Designing a minibinder for an archaeal 2'-5' RNA ligase

This site mixes positively charged side chains, aromatic rings and polar loop backbone. A small helical binder has to accommodate all three without burying polar groups that lack partners.

The target is the 2'-5' RNA ligase of Parvarchaeum: MNRYFIAVEIPEKTKEDIFSFFYKKLDKKITGKFVDKEKLHITLLFLGDFEIKKELIDFIKEMKFSIPINIKGIGAFPSIKNPKTIYARVHGNLNEHYEKLCSFLSMKKESNFTPHVTLCRAKQVIDKIDEKEFESNDFSFIADSLHIFNSDFSNYYRII

The starting binder has 63 residues: RLSAEGQEFLDKHEDEFFDVWLIQEESYPGFESEEDYEEAELKAFLEFAAEYLPPETIERFLQ

All structures and outcomes here come from computational prediction of the interface, not from measurement. Substitutions are always in the binder, and each variant is built on and compared with the current lead, initially the starting design.

How do D15→G, F18→W, E26→S and F48→V affect the binder? Prediction: it probably underperforms the current lead. In the binder's loop, S26 lacks the glutamate's hydrogen bonds to target H41, T43 and T118, while V48 hardly reaches target F153. W18 adds contact with target V35 and C120, apparently too little to compensate.

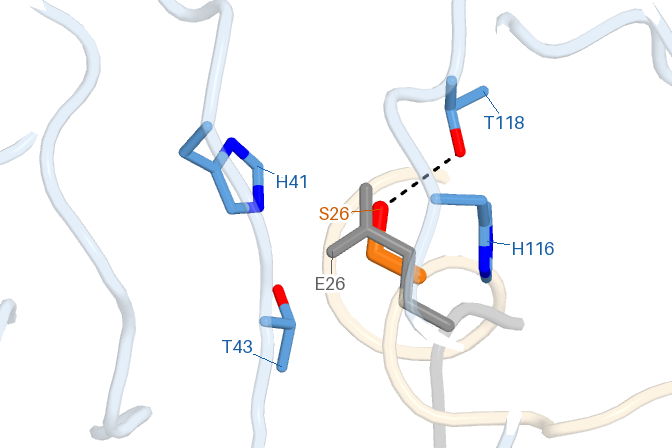
E26→S near target H41, T43, H116 and T118, with the old side chain gray, the new one orange and target residues blue. Dashes in these pictures mark polar contacts in a single prediction; some don't hold up in repeat predictions, and the text doesn't count them.

What do D15→F, F18→I and D19→Y do to affinity? Prediction: it decreases. The variant cannot be placed reliably, so its contacts are unknown. It gives up first-helix residues that served the target's basic side chains: F18 lay against K33 and R121, and D19 paired with K33.

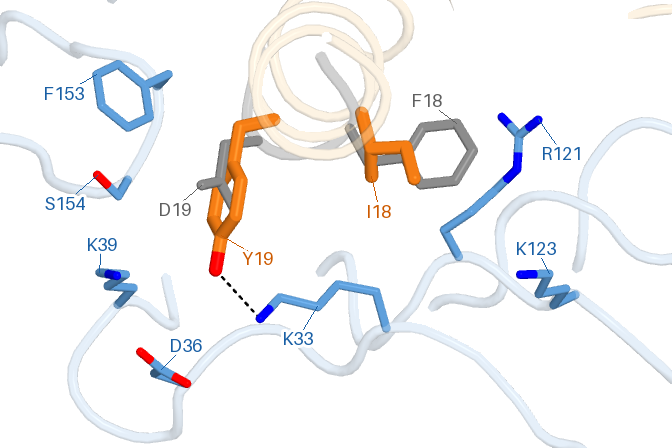
D19→Y and F18→I near target K33, K39, R121 and F153.

True or false: would I23→M, E25→I and E38→R outperform the current lead? Prediction: false, the variant would underperform. M23 leaves target F5 and F46, and I25 loses contact with target F77 and a hydrogen bond to T118. On the second helix, R38 cannot keep the salt bridge with target K84, since both are positive.

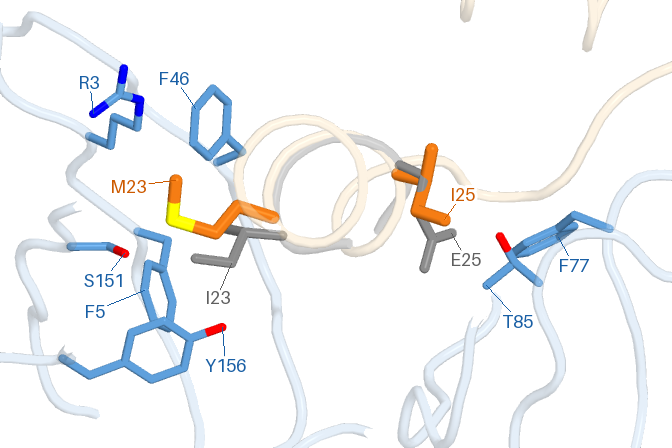
I23→M and E25→I near target F5, F46, F77 and T85.

How does a variant with I23→L, E26→G and G30→D compare? Prediction: it probably matches the current lead, which stays. L23 preserves the packing against target F5, F46 and Y156. G26 sheds the glutamate's hydrogen bonds, while D30 gains one to target Y87 and binder D15 pairs with target K123. Either these changes balance, or the E26 bonds are worth less than they appear.

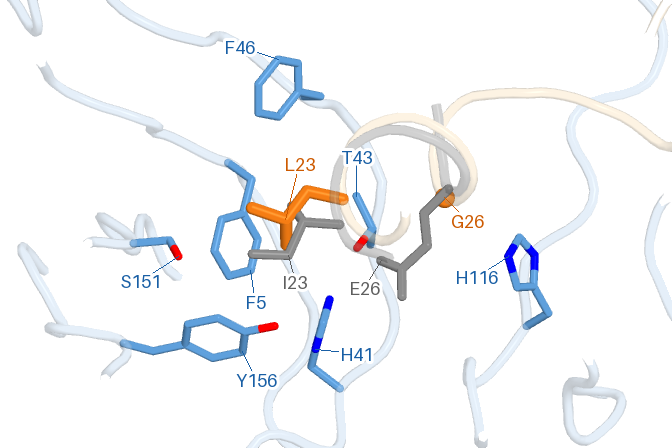
I23→L and E26→G near target F5, H41, T43 and F46.

What happens to affinity with Q24→N, F31→W and E38→A? Prediction: it falls. N24 still meets target F46, but W31, despite its larger ring, keeps only F77 of the target's F77 and P78 pair. Alanine at 38 removes the salt bridge to target K84, another plausible cost.

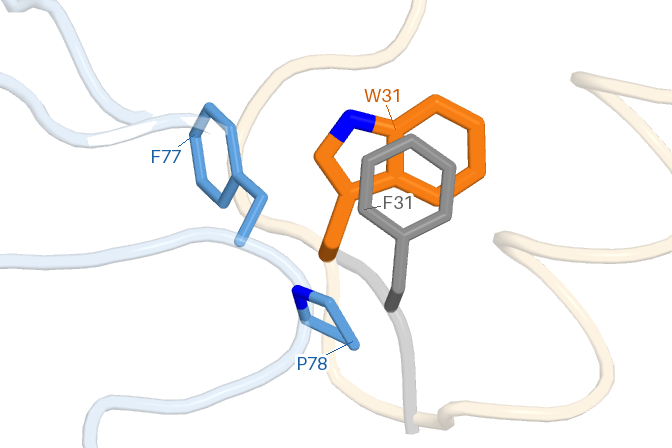
F31→W near target F77 and P78.

Would E16→D, D19→N and E38→P beat the current lead? Prediction: no, the variant would bind less well. D16 stays against target F153. Neutral N19 trades a salt bridge with target K33 for a hydrogen bond to the F153 backbone. P38 loses the pairing with target K84, and proline may also strain the helix.

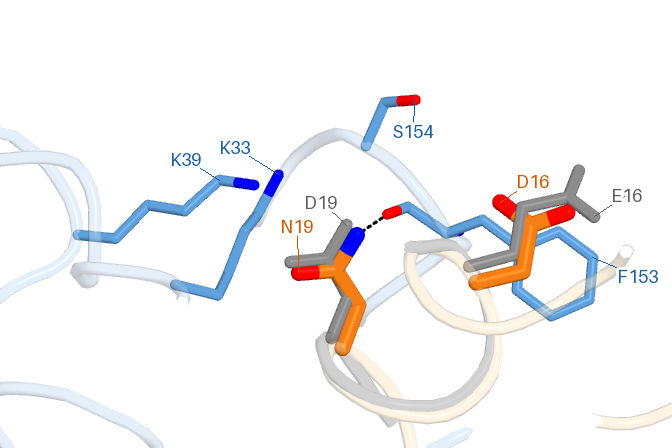
D19→N and E16→D near target K33, K39 and F153.

How does the binder fare with E16→V, P29→Y and E41→A? Prediction: probably worse than the current lead. Y29 spreads along the target loop around N112 and hydrogen-bonds to the backbone of T43 and L44, and V16 still touches target F153. However, A41 abandons the salt bridge to target R121, which may outweigh the added contact.

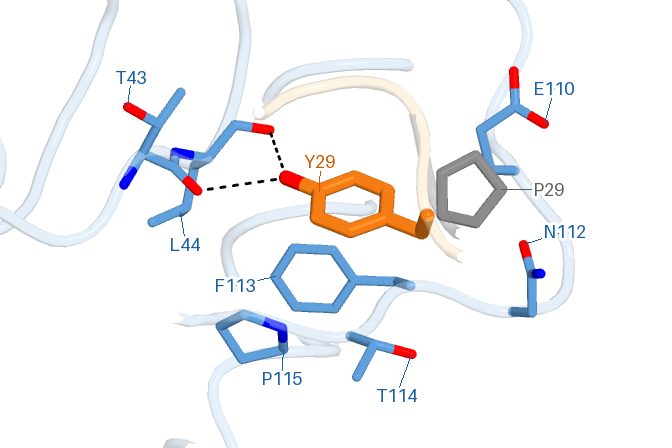
P29→Y near target T43, L44, N112 and F113.

How does affinity respond to D15→N, E16→D and Q24→K? Prediction: it drops. The new residues keep the same target neighbours, K33, F153 and F46 respectively, so their contacts do not explain the result. One possibility is that a less negative binder suits this basic site less well.

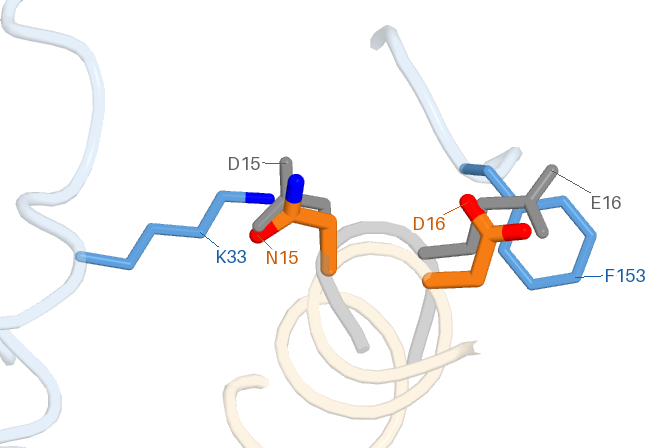
E16→D and D15→N near target K33 and F153.

True or false: would L22→Y, E38→I and F48→N improve on the current lead? Prediction: false, the variant would be far worse. No dependable bound structure emerges. Tyrosine may be too bulky where L22 sat against target T118, C120 and R121, but the residues that met target K84 and F153 are gone too.

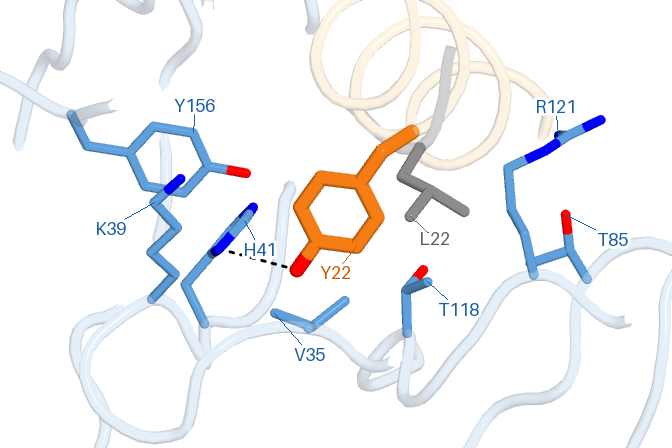
L22→Y near target V35, H41, T118 and R121.

What do L10→Y, I23→L, E25→L and E26→G do for the binder? Prediction: it probably outperforms the current lead, and all four are carried forward. Y10 hydrogen-bonds to target R121 from a previously idle position, and L25 covers target F77 and T85 without bringing a charge. Binder E14 switches its salt bridge to target R121, while D15 takes over K123. The substitutions at 23 and 26 also appeared in the tied variant, so the gain likely comes from Y10, L25 or leaving G30 alone.

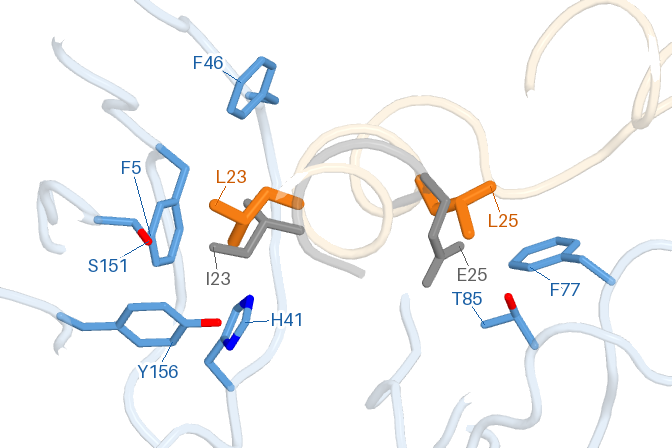
I23→L and E25→L near target F5, F46, F77 and T85.

What is the effect of E16→L, F18→N and F48→M on affinity? Prediction: it decreases. L16 stays on target F153, but M48 leaves it. N18 hydrogen-bonds to target R121 yet loses the ring's contact with V35, T85 and C120, suggesting that a polar bond is a poor exchange for packing here.

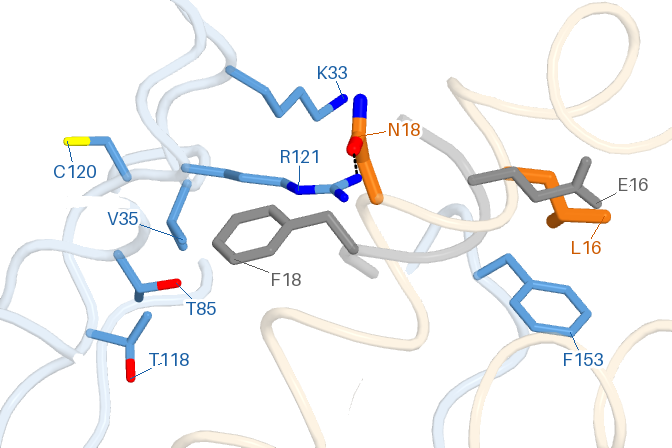
F18→N and E16→L near target V35, C120, R121 and F153.

Would F18→H, W21→F, L23→M and F48→L outdo the current lead? Prediction: no, the variant would fall far behind. H18 retains only R121 among its target partners, and binder Y10 loses its bond to that arginine. F21 makes no lasting contact, and L48 misses target F153. The wider reach of M23, to target R3 and S151, evidently cannot offset the rest.

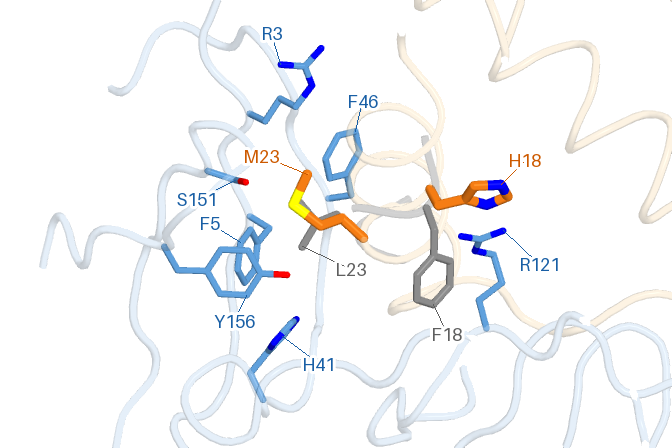
L23→M and F18→H near target R3, F5, F46 and R121.

How do L22→R, G30→D and E51→N affect the binder? Prediction: it probably underperforms the current lead. R22 hydrogen-bonds to target Y156 but puts a positive charge beside K39, and N51 loses the salt bridge to target R3. Both charge changes look unfavorable, despite a new hydrogen bond from D30 to target S111.

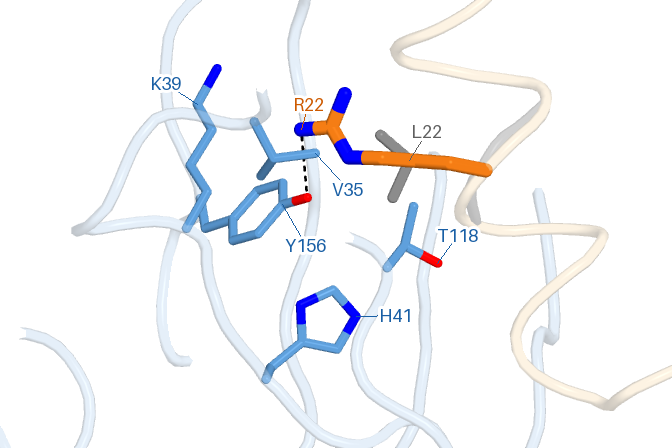
L22→R near target V35, K39, T118 and Y156.

What happens to affinity with G26→N, E34→D and Y37→E? Prediction: it falls steeply. The binding geometry is too uncertain to read. Y37 lay against target F77, P78 and K84 and hydrogen-bonded to R121, a combination glutamate is unlikely to reproduce. Shortening E34, which met target S79 and N82, or adding a side chain at 26 could also contribute.

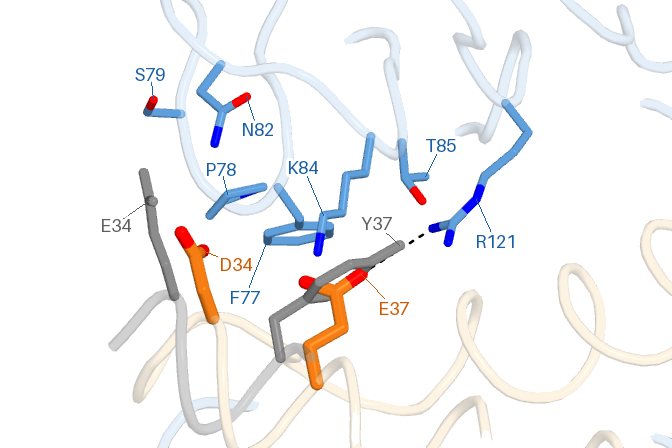
Y37→E and E34→D near target F77, P78, N82 and K84.

True or false: would L22→Q, Y28→H and P29→G outperform the current lead? Prediction: true, and this variant becomes the current lead. Q22 hydrogen-bonds to target Y156, as arginine did, but without a positive charge. H28 reaches target F77. G29, which has the amide hydrogen that proline lacks, bonds backbone to backbone with target N112. Binder G26 and S27 also gain hydrogen bonds to target H116 and L44, suggesting that the whole loop settles more closely.

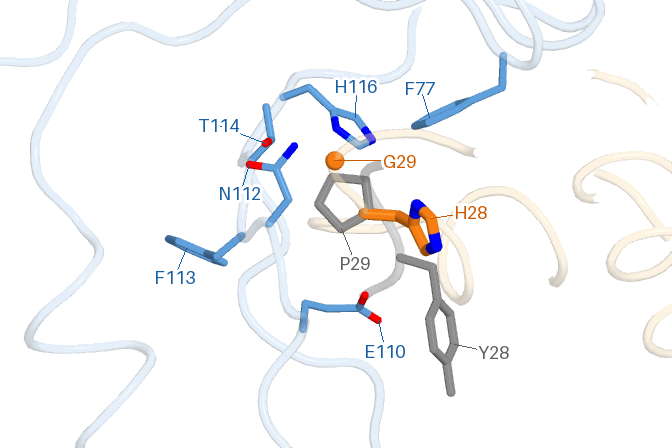
P29→G and Y28→H near target F77, N112 and F113.

How does a variant with D19→E, L25→N and Y52→F compare? Prediction: it probably outperforms the current lead, and replaces it. The longer E19 pairs with target K39 instead of K33 and rests against F153, which F52 also continues to touch. N25 keeps contact with target F77, and its backbone hydrogen-bonds to H116. The individual contributions cannot be separated.

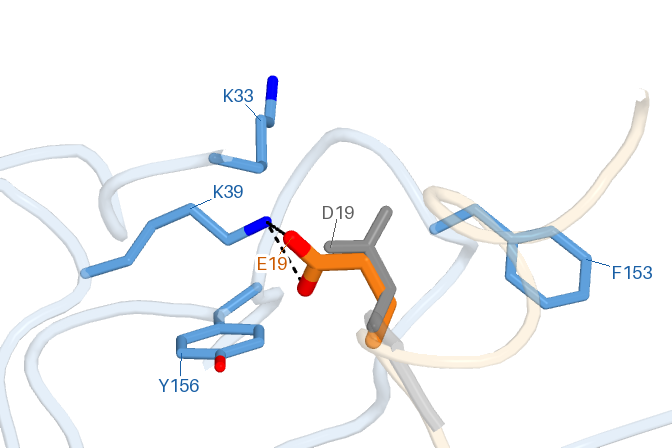
D19→E near target K33, K39 and F153.

What do Q24→F, G29→E and Y37→M do to affinity? Prediction: it decreases greatly. F24 meets target F46, as glutamine did. E29 gains target Y87 and a salt bridge to R89 but forfeits the backbone bond to N112. M37 keeps only target F77, losing P78, K84 and the hydrogen bond to R121. Disruption of the loop, loss of the tyrosine, or both may be responsible.

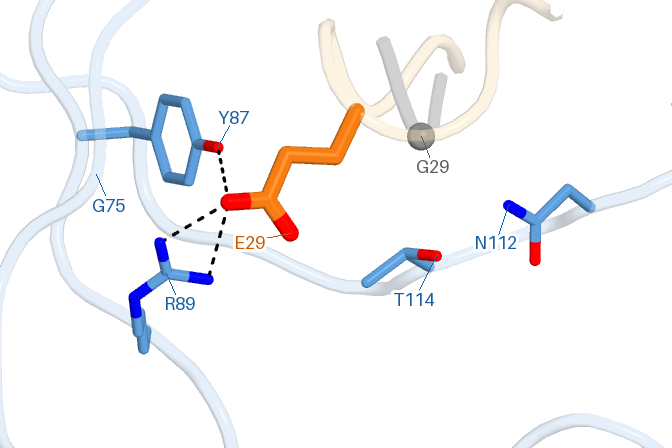
G29→E near target Y87, R89 and N112.

The best design overall carries L10→Y, D19→E, L22→Q, I23→L, E25→N, E26→G, Y28→H, P29→G and Y52→F. It is predicted to bind far better than the start, with a confidently modelled interface.

Its sequence is: RLSAEGQEFYDKHEDEFFEVWQLQNGSHGGFESEEDYEEAELKAFLEFAAEFLPPETIERFLQ

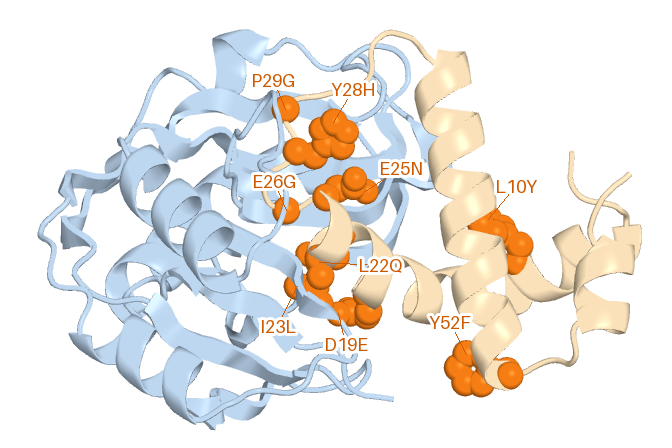
The whole final complex, with the target pale blue, the binder pale orange and side chains that differ from the start as orange spheres.

The predictions favor acidic binder residues facing the target's positive charges: E14 and E41 at R121, D15 at K123, E19 at K39 and E51 at R3. They also favor aromatic anchors, with binder F18 against target C120 and R121, F48 against F153, and Y37 across F77, P78 and K84. Tyrosines at 10 and 37 both hydrogen-bond to target R121. Binder position 23 suits leucine or isoleucine against target F5 and F46, and 22 suits a neutral polar side chain reaching Y156. In the binder's loop, glycines at 26 and 29 accompany close backbone bonding to target H116 and N112.

The predictions argue against placing positive charge near the target's lysines, removing charge partners, or trading the anchoring rings for extra contacts elsewhere. Every variant that replaces binder E16, F18, Q24, Y37, E38 or F48 is predicted to fare worse, although substitutions always come in groups, so each position's importance remains an inference.